The target is a GntR family transcriptional regulator from Pseudomonadota.

Target sequence: MPATKKIATKKLGRKIAPTEKPVLPGEEETHVVQAYTQIEEMIATLKLPPSQVVSENMLATMIGLGRTPVREALQQLAREGLVVIMPRRGIVVADIDVRKQLRLLEVRRCVERCIVGLAARRANDEERGRFLAIAGEMEAKRNDGKAFLVLDGCLNQLLLDAARNEFAVSSMKIMQGMSRRFWFAHYERAANLSETVKLHAAIARAVAKGSEKEAVKALDALMENVEAFTRATLDS

Starting minibinder sequence: SAEEEFERRIDELAKRHGKDPEFIRMFARYVILVLEAGGSEEEIRNIERILRGIFRDNREMFEEFLEAMRELRRLLRER

This is the structural model for those sequences.
């Protein structure tokens, strides 16, 4: 009913005023998640580049959702450091700051060591199979940076699910957007994609094996590579 | 768009499945990427293998995902 184009499957909506449509419980949350996901993806893939000025209305038009879910999504993105909301000046996509990214990595390493260790201990057999499948897909797509970005998202979500710790999830969510954008912005110039793939696949395989020790070792190797990649972007 | 309708269908499926909904949502985005690039038969087989793992206990949901994916593939080829 509400997003009629989106719910045309099976089945089954006045207007109080021509301007607004009642929103059922849960629909608004779904639209906020959709707005967040679409806007975050545009920021992470540089379709909305650093320093771009945008508005709620422009974004609502671009993604086909109402202004309210877009506003809520932008508040979330601002808390995550991906946009800056300026009263009377609009909304600005945050700049990429290498030194800030380096400080982010210090905390990210600690949290991710915990996550991979928990995932190695807690993954069930179905999840272990998925880790192996993702590792294989990454290796098959080792020359495709866009495919890697999406597969890395799948790997990260599977790690969080297998870790079974809601505090780890919350901690990583704050850091993921800036990290995704940073990598996407620089990987063609500064990354060895084949090496990056190997390091991620090693984590996935160690977790699938149930080896906390190997998973933490593989994560440390990845974080050294990510730090080196990040420092390399300081070249003018 | 066809991609947005696919994501909506998979989001509803993920909610009904109740296990790993965020992984299923993220994997749907990978499926879109593959299909937008043409979707070779080998890539489709690999996706199906992963989906069998995800929905090993629920053949109906496995088939629902496949149906949604094939509809998306058809719509993308018409563009």
């Amino acid at each position: 009913m509400p997003a009629t184009k989106k719910i045309a499957t099976k089945k089954l909506g006045r207007k109080i005023a021509p301007t607004e449509k009642p929103v059922l419980p849960g629909e608004e949350e779904t639209h906020v998640v959709q707005a967040y996901t679409q806007i975050e993806e545009m920021i992470a893939t540089l379709k909305l580049p650093p320093s771009q000025v945008v508005s709620e209305n422009m974004l609502a038009t671009m993604i086909g959702l109402g202004r309210t879910p877009v506003r809520e999504a932008l508040q979330q993105l601002a808390r995550e450091g991906l946009v800056v909301i300026m009263p009377r000046r609009g909304i600005v996509v945050a700049d990429i700051d290498v030194r800030k990214q380096l400080r982010l990595l210090e905390v990210r390493r600690c949290v991710e060591r915990c996550i991979v260790g928990l995932a190695a201990r807690r993954a069930n057999d179905e999840e272990r199979g998925r880790f192996l499948a993702i590792a294989g897909e990454m290796e098959a797509k080792r020359n495709d940076g866009k495919a890697f970005l999406v597969l890395d998202g799948c790997l990260n979500q599977l790690l969080l699910d297998a870790a079974r710790n809601e505090f780890a999830v919350s901690s990583m969510k704050i850091m993921q957007g800036m990290s995704r954008r940073f990598w996407f912005a620089h990987y063609e110039r500064a990354a060895n994609l084949s090496e990056t793939v190997k390091l991620h696949a090693a984590i996935a395989r160690a977790v699938a094996k149930g080896s906390e020790k190997e998973a933490v070792k593989a994560l440390d190797a990845l974080m050294e590579n990510v730090e080196a990649f990040t420092r390399a972007t300081l070249d003018s | 768009s066809a991609e947005e309708e696919f994501e909506r269908r998979i989001d509803e499926l993920a909610k009904r499945h109740g296990k790993d909904p965020e992984f299923i949502r993220m994997f749907a985005r990978y499926v879109i990427l593959v299909l937008e690039a043409g979707g070779s038969e080998e890539e489709i087989r690999n996706i199906e293998r992963i989906l069998r793992g995800i929905f090993r206990d629920n053949r109906e949901m496995f088939e629902e995902f496949l149906e949604a994916m094939r509809e998306l593939r058809r719509l993308l080829r018409e563009r």

All structures and outcomes described here are computed predictions, and none has been verified by measurement.

## Design 1: Ile54Glu

Q: Does Ile54Glu, in the binder's helix 3, leave binding unchanged?

A: No, predicted binding goes down. Ile54 grazes the target's Glu126 and Arg130, while the glutamate variant cannot be placed reliably. Repulsion from Glu126 may outweigh any attraction to Arg130. The starting design remains the parent, the design on which the next is built.

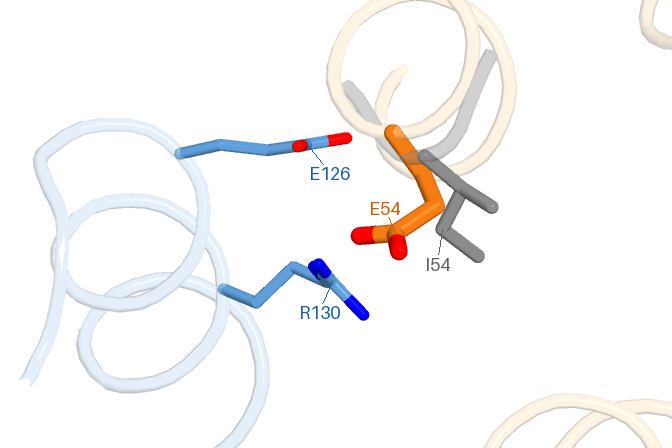
Ile54Glu laid onto the parent's pose, with the old side chain in gray, the new one in orange and target residues Glu126 and Arg130 in blue. Each close-up shows one of several predicted models, with close polar atoms joined by dashes; some don't hold up in repeat predictions, and the text doesn't count them.

## Design 2: Ala37Ser

Q: With Ala37Ser in helix 2, does the design bind more or less tightly than its parent?

A: More tightly, the model predicts. Neither side chain keeps in touch with the target, so the contacts do not explain the gain. This design becomes the parent.

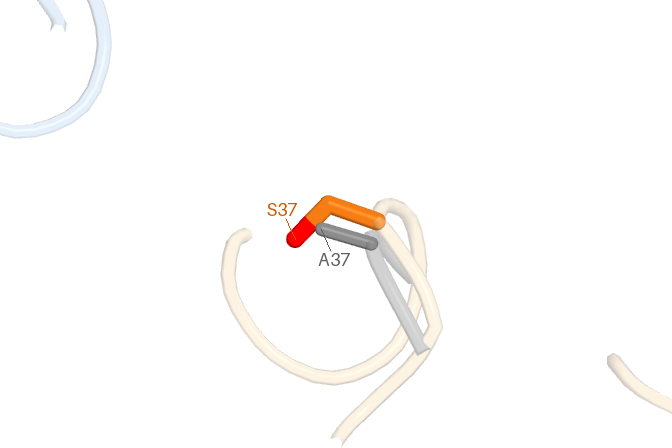
Ala37Ser, with no target residue close enough to draw.

## Design 3: Leu33Phe

Q: What does Leu33Phe, in helix 2, do to affinity?

A: It lowers predicted affinity. Leucine rests against the target's Lys146 and Ala147, and phenylalanine also reaches Asp144. The binder shifts, giving its Met26 and Tyr30 new contacts, but the larger ring may force a poorer fit overall. Leu33 stays.

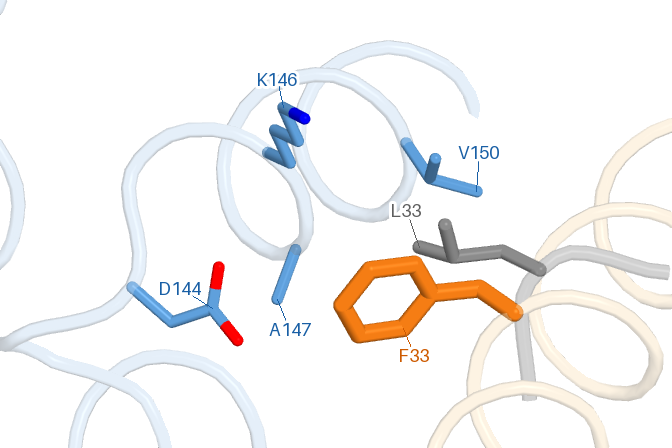
Leu33Phe beside target residues Asp144, Lys146, Ala147 and Val150.

## Design 4: Met61Phe

Q: Is binding the same after Met61Phe in helix 4?

A: No, modelled binding falls sharply. Met61 has no lasting contact with the target, yet the variant's placement becomes uncertain. A rigid ring replacing a flexible chain might disturb the binder's own packing. The parent is kept.

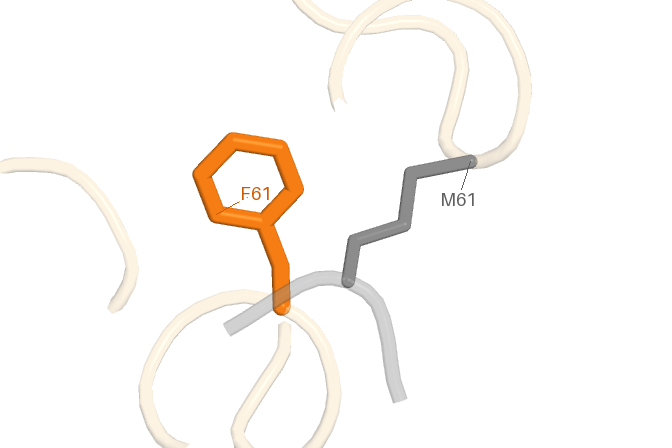
Met61Phe, with no target residue within drawing range.

## Design 5: Leu51Ala

Q: Does Leu51Ala, in helix 3, tighten or loosen the binder's hold?

A: It is predicted to loosen it greatly. Leu51 does not consistently touch the target, but with alanine no dependable complex emerges. Shortening the side chain could leave a cavity between the binder's helices. Leucine is retained.

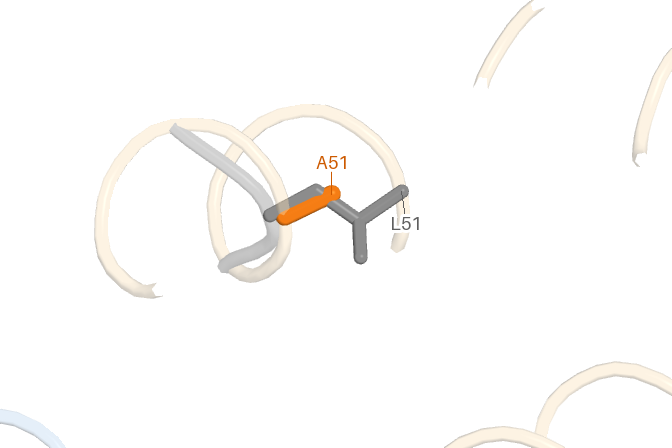
Leu51Ala laid onto the parent's pose, with no target residue near enough to show.

## Design 6: Glu36Arg

Q: How does Glu36Arg, in helix 2, affect affinity?

A: It raises computed affinity by a large margin. The binder settles differently, though neither residue makes a steady target contact. Reversing the charge may improve longer-range electrostatics, but no direct interaction accounts for the result. The parent is now Glu36Arg/Ala37Ser.

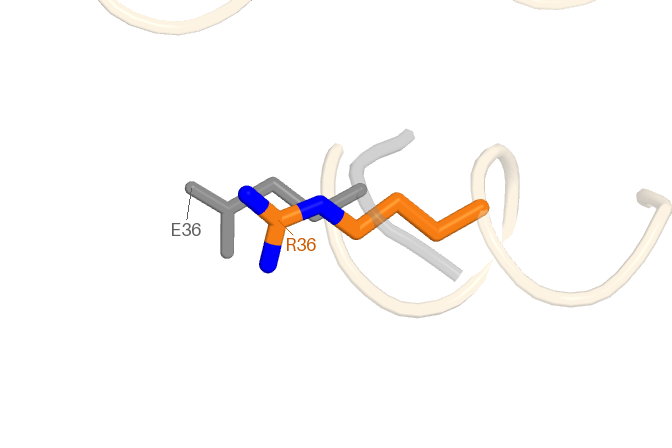
Glu36Arg, with no target residue close enough to appear.

## Design 7: Glu22Gln

Q: Does Glu22Gln, in helix 2, leave binding as it was?

A: No, predicted binding drops steeply. Glu22 lies against the target's Gln157, and with glutamine the model is unsure where the binder sits. The two side chains are nearly the same size, which suggests that the carboxylate matters, although no salt bridge to the target is seen. Glu22 stays.

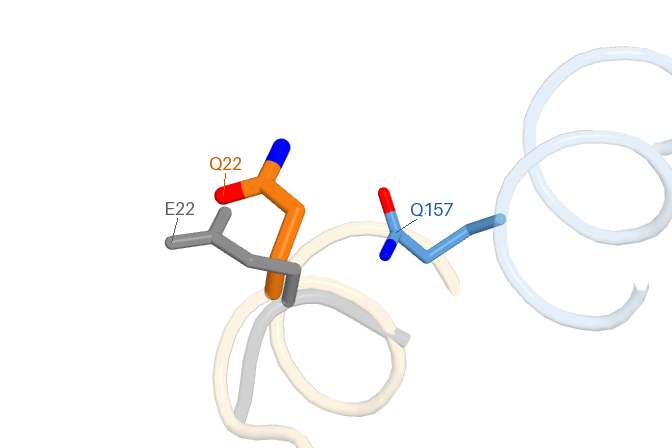
Glu22Gln laid onto the parent's pose, next to the target's Gln157.

## Design 8: Phe23Ala

Q: Is a design with Phe23Ala in helix 2 a stronger or weaker binder than the parent?

A: Far weaker, by prediction. Phe23 nestles among the target's Arg130, Ile134, Cys154 and Leu158, whereas the alanine variant finds no convincing position. A methyl group probably cannot cover this largely hydrophobic patch. The substitution is dropped.

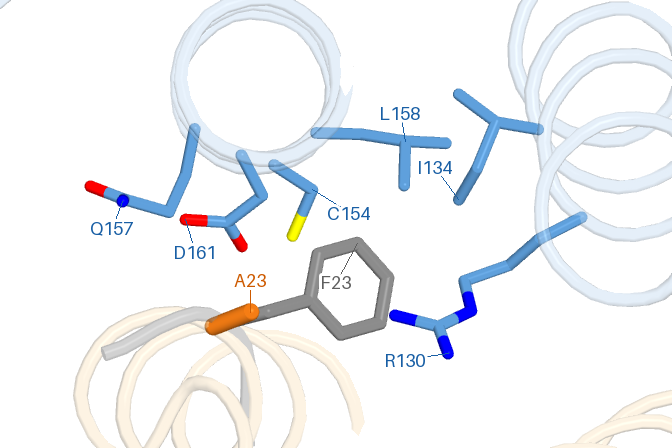
Phe23Ala laid onto the parent's pose, among target residues including Arg130, Ile134, Cys154 and Leu158.

## Design 9: Ile54Gln

Q: What happens to affinity with Ile54Gln in helix 3?

A: Expected affinity falls a long way. In this parent Ile54 leans on the target's Arg130, and glutamine leaves the binding arrangement unresolved. Both a charged and a neutral polar replacement fare worse here, so losing isoleucine's hydrophobic bulk is a likelier cause than repulsion alone. Ile54 remains.

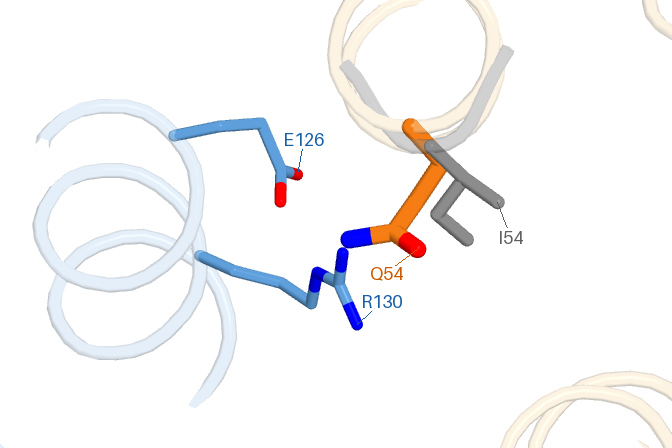
Ile54Gln laid onto the parent's pose, near target residues Glu126 and Arg130.

## Design 10: Asp20Tyr

Q: Is binding unaffected by Asp20Tyr, in the loop before helix 2?

A: No, predicted binding goes up. Asp20 forms a salt bridge with the target's Arg130 but sits close to its acidic Glu126, Glu127 and Asp161. Tyrosine hydrogen-bonds to Glu127 and lies against that residue, Arg130 and Asp161. The binder's Met26, Leu33 and Ile50 also gain contacts with the target's Cys154, Val150 and Arg130, respectively.

Less repulsion and more packing plausibly repay the lost salt bridge. Asp20Tyr joins the parent.

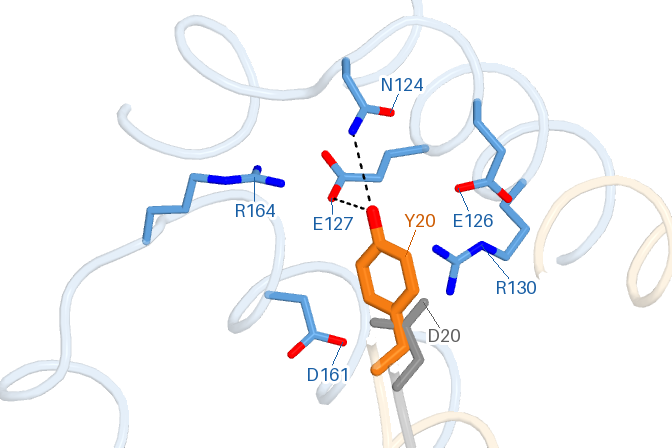
Asp20Tyr among target residues including Glu126, Glu127, Arg130 and Asp161.

## Design 11: Tyr20Trp

Q: With Tyr20Trp at the same loop position, is binding tighter or looser?

A: Much looser in the model. Tryptophan keeps tyrosine's contacts, including the hydrogen bond, and adds the target's Glu126. The backbone of the binder's Gly53 gains a hydrogen bond to target Arg130. However, binder Leu33 loses target Val150, and binder Asp57 approaches the like-charged Glu126. These may be the costs of accommodating a larger ring. Tyr20 stays.

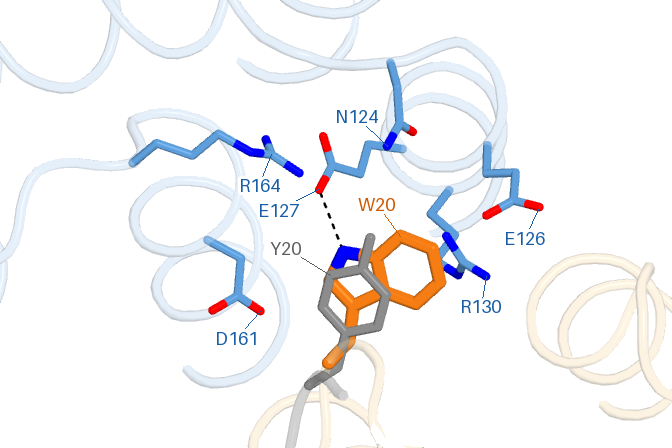
Tyr20Trp with nearby target residues, including Glu126, Glu127, Arg130 and Asp161.

## Design 12: Val34Tyr

Q: What does Val34Tyr, in helix 2, do to affinity?

A: It greatly lowers predicted affinity. Valine just brushes the target's Lys141. Tyrosine finds no steady partner on the target, and the binder's Tyr30 loses its own contact with Lys141, perhaps because the added bulk crowds it. The parent is unchanged.

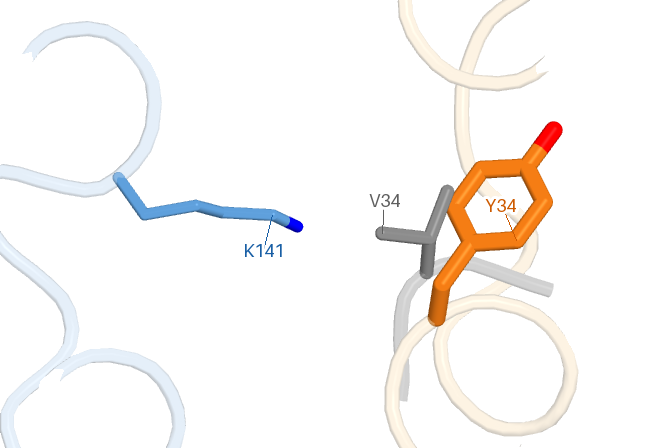
Val34Tyr near the target's Lys141.

## Design 13: Phe23Met

Q: Does binding stay the same with Phe23Met in helix 2?

A: No, computed binding is far weaker. Where phenylalanine sits against the target's Arg130, Ile134, Cys154 and Leu158, methionine gives no trustworthy arrangement. Together with Phe23Ala, this suggests that the patch needs the ring's size and flat shape as well as its hydrophobicity. Phe23 is kept.

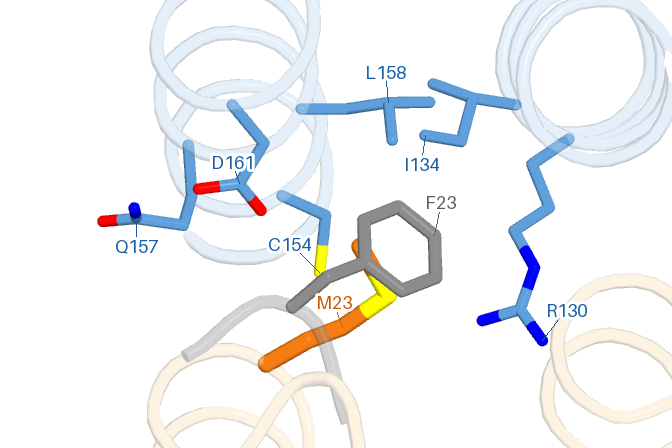
Phe23Met among target residues including Arg130, Ile134, Cys154 and Leu158.

## Design 14: Arg29Lys

Q: Does Arg29Lys, in helix 2, make the design bind more or less strongly?

A: Predicted binding is about the same. Arg29 forms a salt bridge with the target's Glu41 but is also near its positively charged Arg180. Lysine has neither interaction and only skims the target's Val150, so the lost attraction and lost repulsion may cancel. The parent keeps arginine.

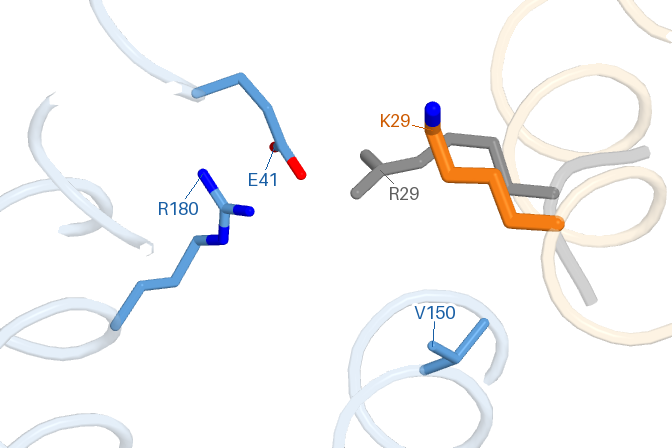
Arg29Lys with target residues Glu41, Val150 and Arg180.

## Design 15: Tyr30Asp

Q: How does affinity respond to Tyr30Asp in helix 2?

A: It is predicted to fall sharply. Tyr30 hydrogen-bonds to the target's Glu137 and presses against that residue, Lys141 and Leu151. With aspartate, the binder's position is in doubt. The short acid probably forfeits the packing and repels Glu137. It is not carried forward.

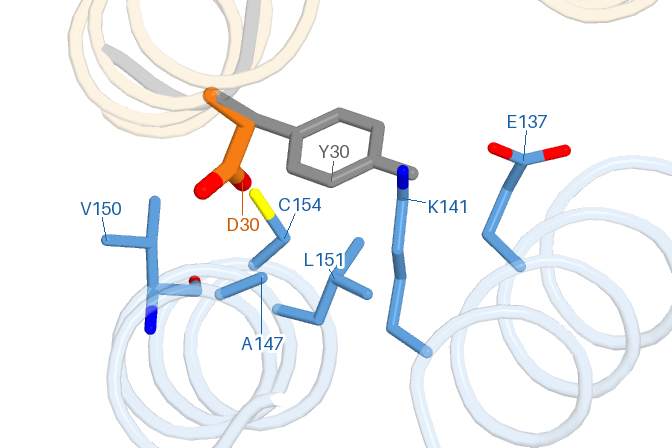
Tyr30Asp laid onto the parent's pose, near target residues including Glu137, Lys141 and Leu151.

## Design 16: Tyr30His

Q: Does Tyr30His, at the same position, leave binding unchanged?

A: No, modelled binding goes far down, and no clear docking position emerges. Histidine is aromatic and can form hydrogen bonds, but it may be too short to reach the target's Glu137 while also covering Lys141 and Leu151. Tyr30 stays.

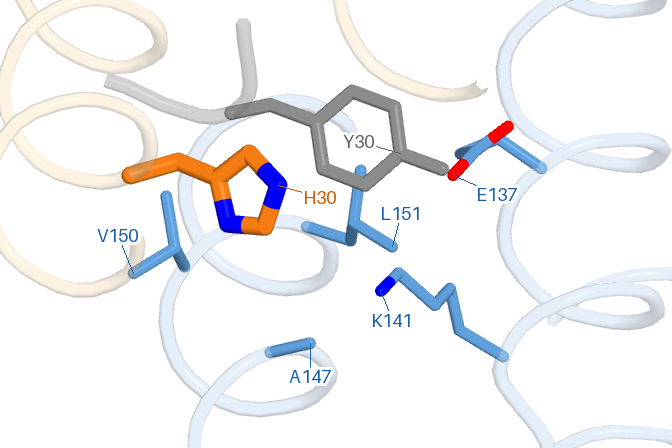
Tyr30His beside target residues including Glu137, Lys141 and Leu151.

## What this target wants from a binder

The best design overall is Asp20Tyr/Glu36Arg/Ala37Ser. Its interface is modelled with confidence, and it is predicted to bind far better than the starting design.

Final sequence: SAEEEFERRIDELAKRHGKYPEFIRMFARYVILVLRSGGSEEEIRNIERILRGIFRDNREMFEEFLEAMRELRRLLRER

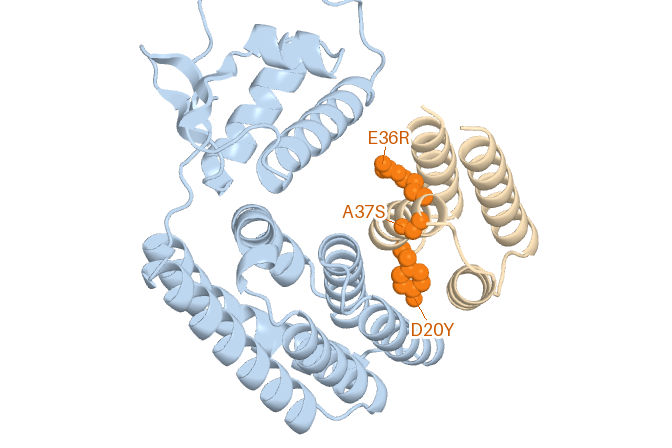
The whole final complex, with the target in pale blue, the binder in pale orange and the substituted Tyr20, Arg36 and Ser37 side chains as orange spheres.

The predictions favor an interface carried by the binder's helix 2, with phenylalanine at 23 on the target's Ile134, Cys154 and Leu158, tyrosine at 30 reaching its Glu137, and glutamate at 22 beside its Gln157. The binder's Met26, Phe27 and Leu33 extend the hydrophobic face, while position 29 accepts arginine or lysine. At loop position 20, facing several target acids, neutral tyrosine is favored over aspartate or the larger tryptophan.

Helix 3 adds hydrophobic contacts from Ile50 and Ile54, a salt bridge from Glu43 to target Lys141 and a hydrogen bond from Asn46 to target Glu137, though of these only Ile54 is tested. Arginine at 36 and serine at 37 are favored without any steady target contact.

The predictions argue against replacing the rings at 23 and 30, neutralizing 22, making 54 polar or putting aromatic bulk at 33 or 34. They also favor keeping Leu51 and Met61, which may support the fold that presents this surface to the target.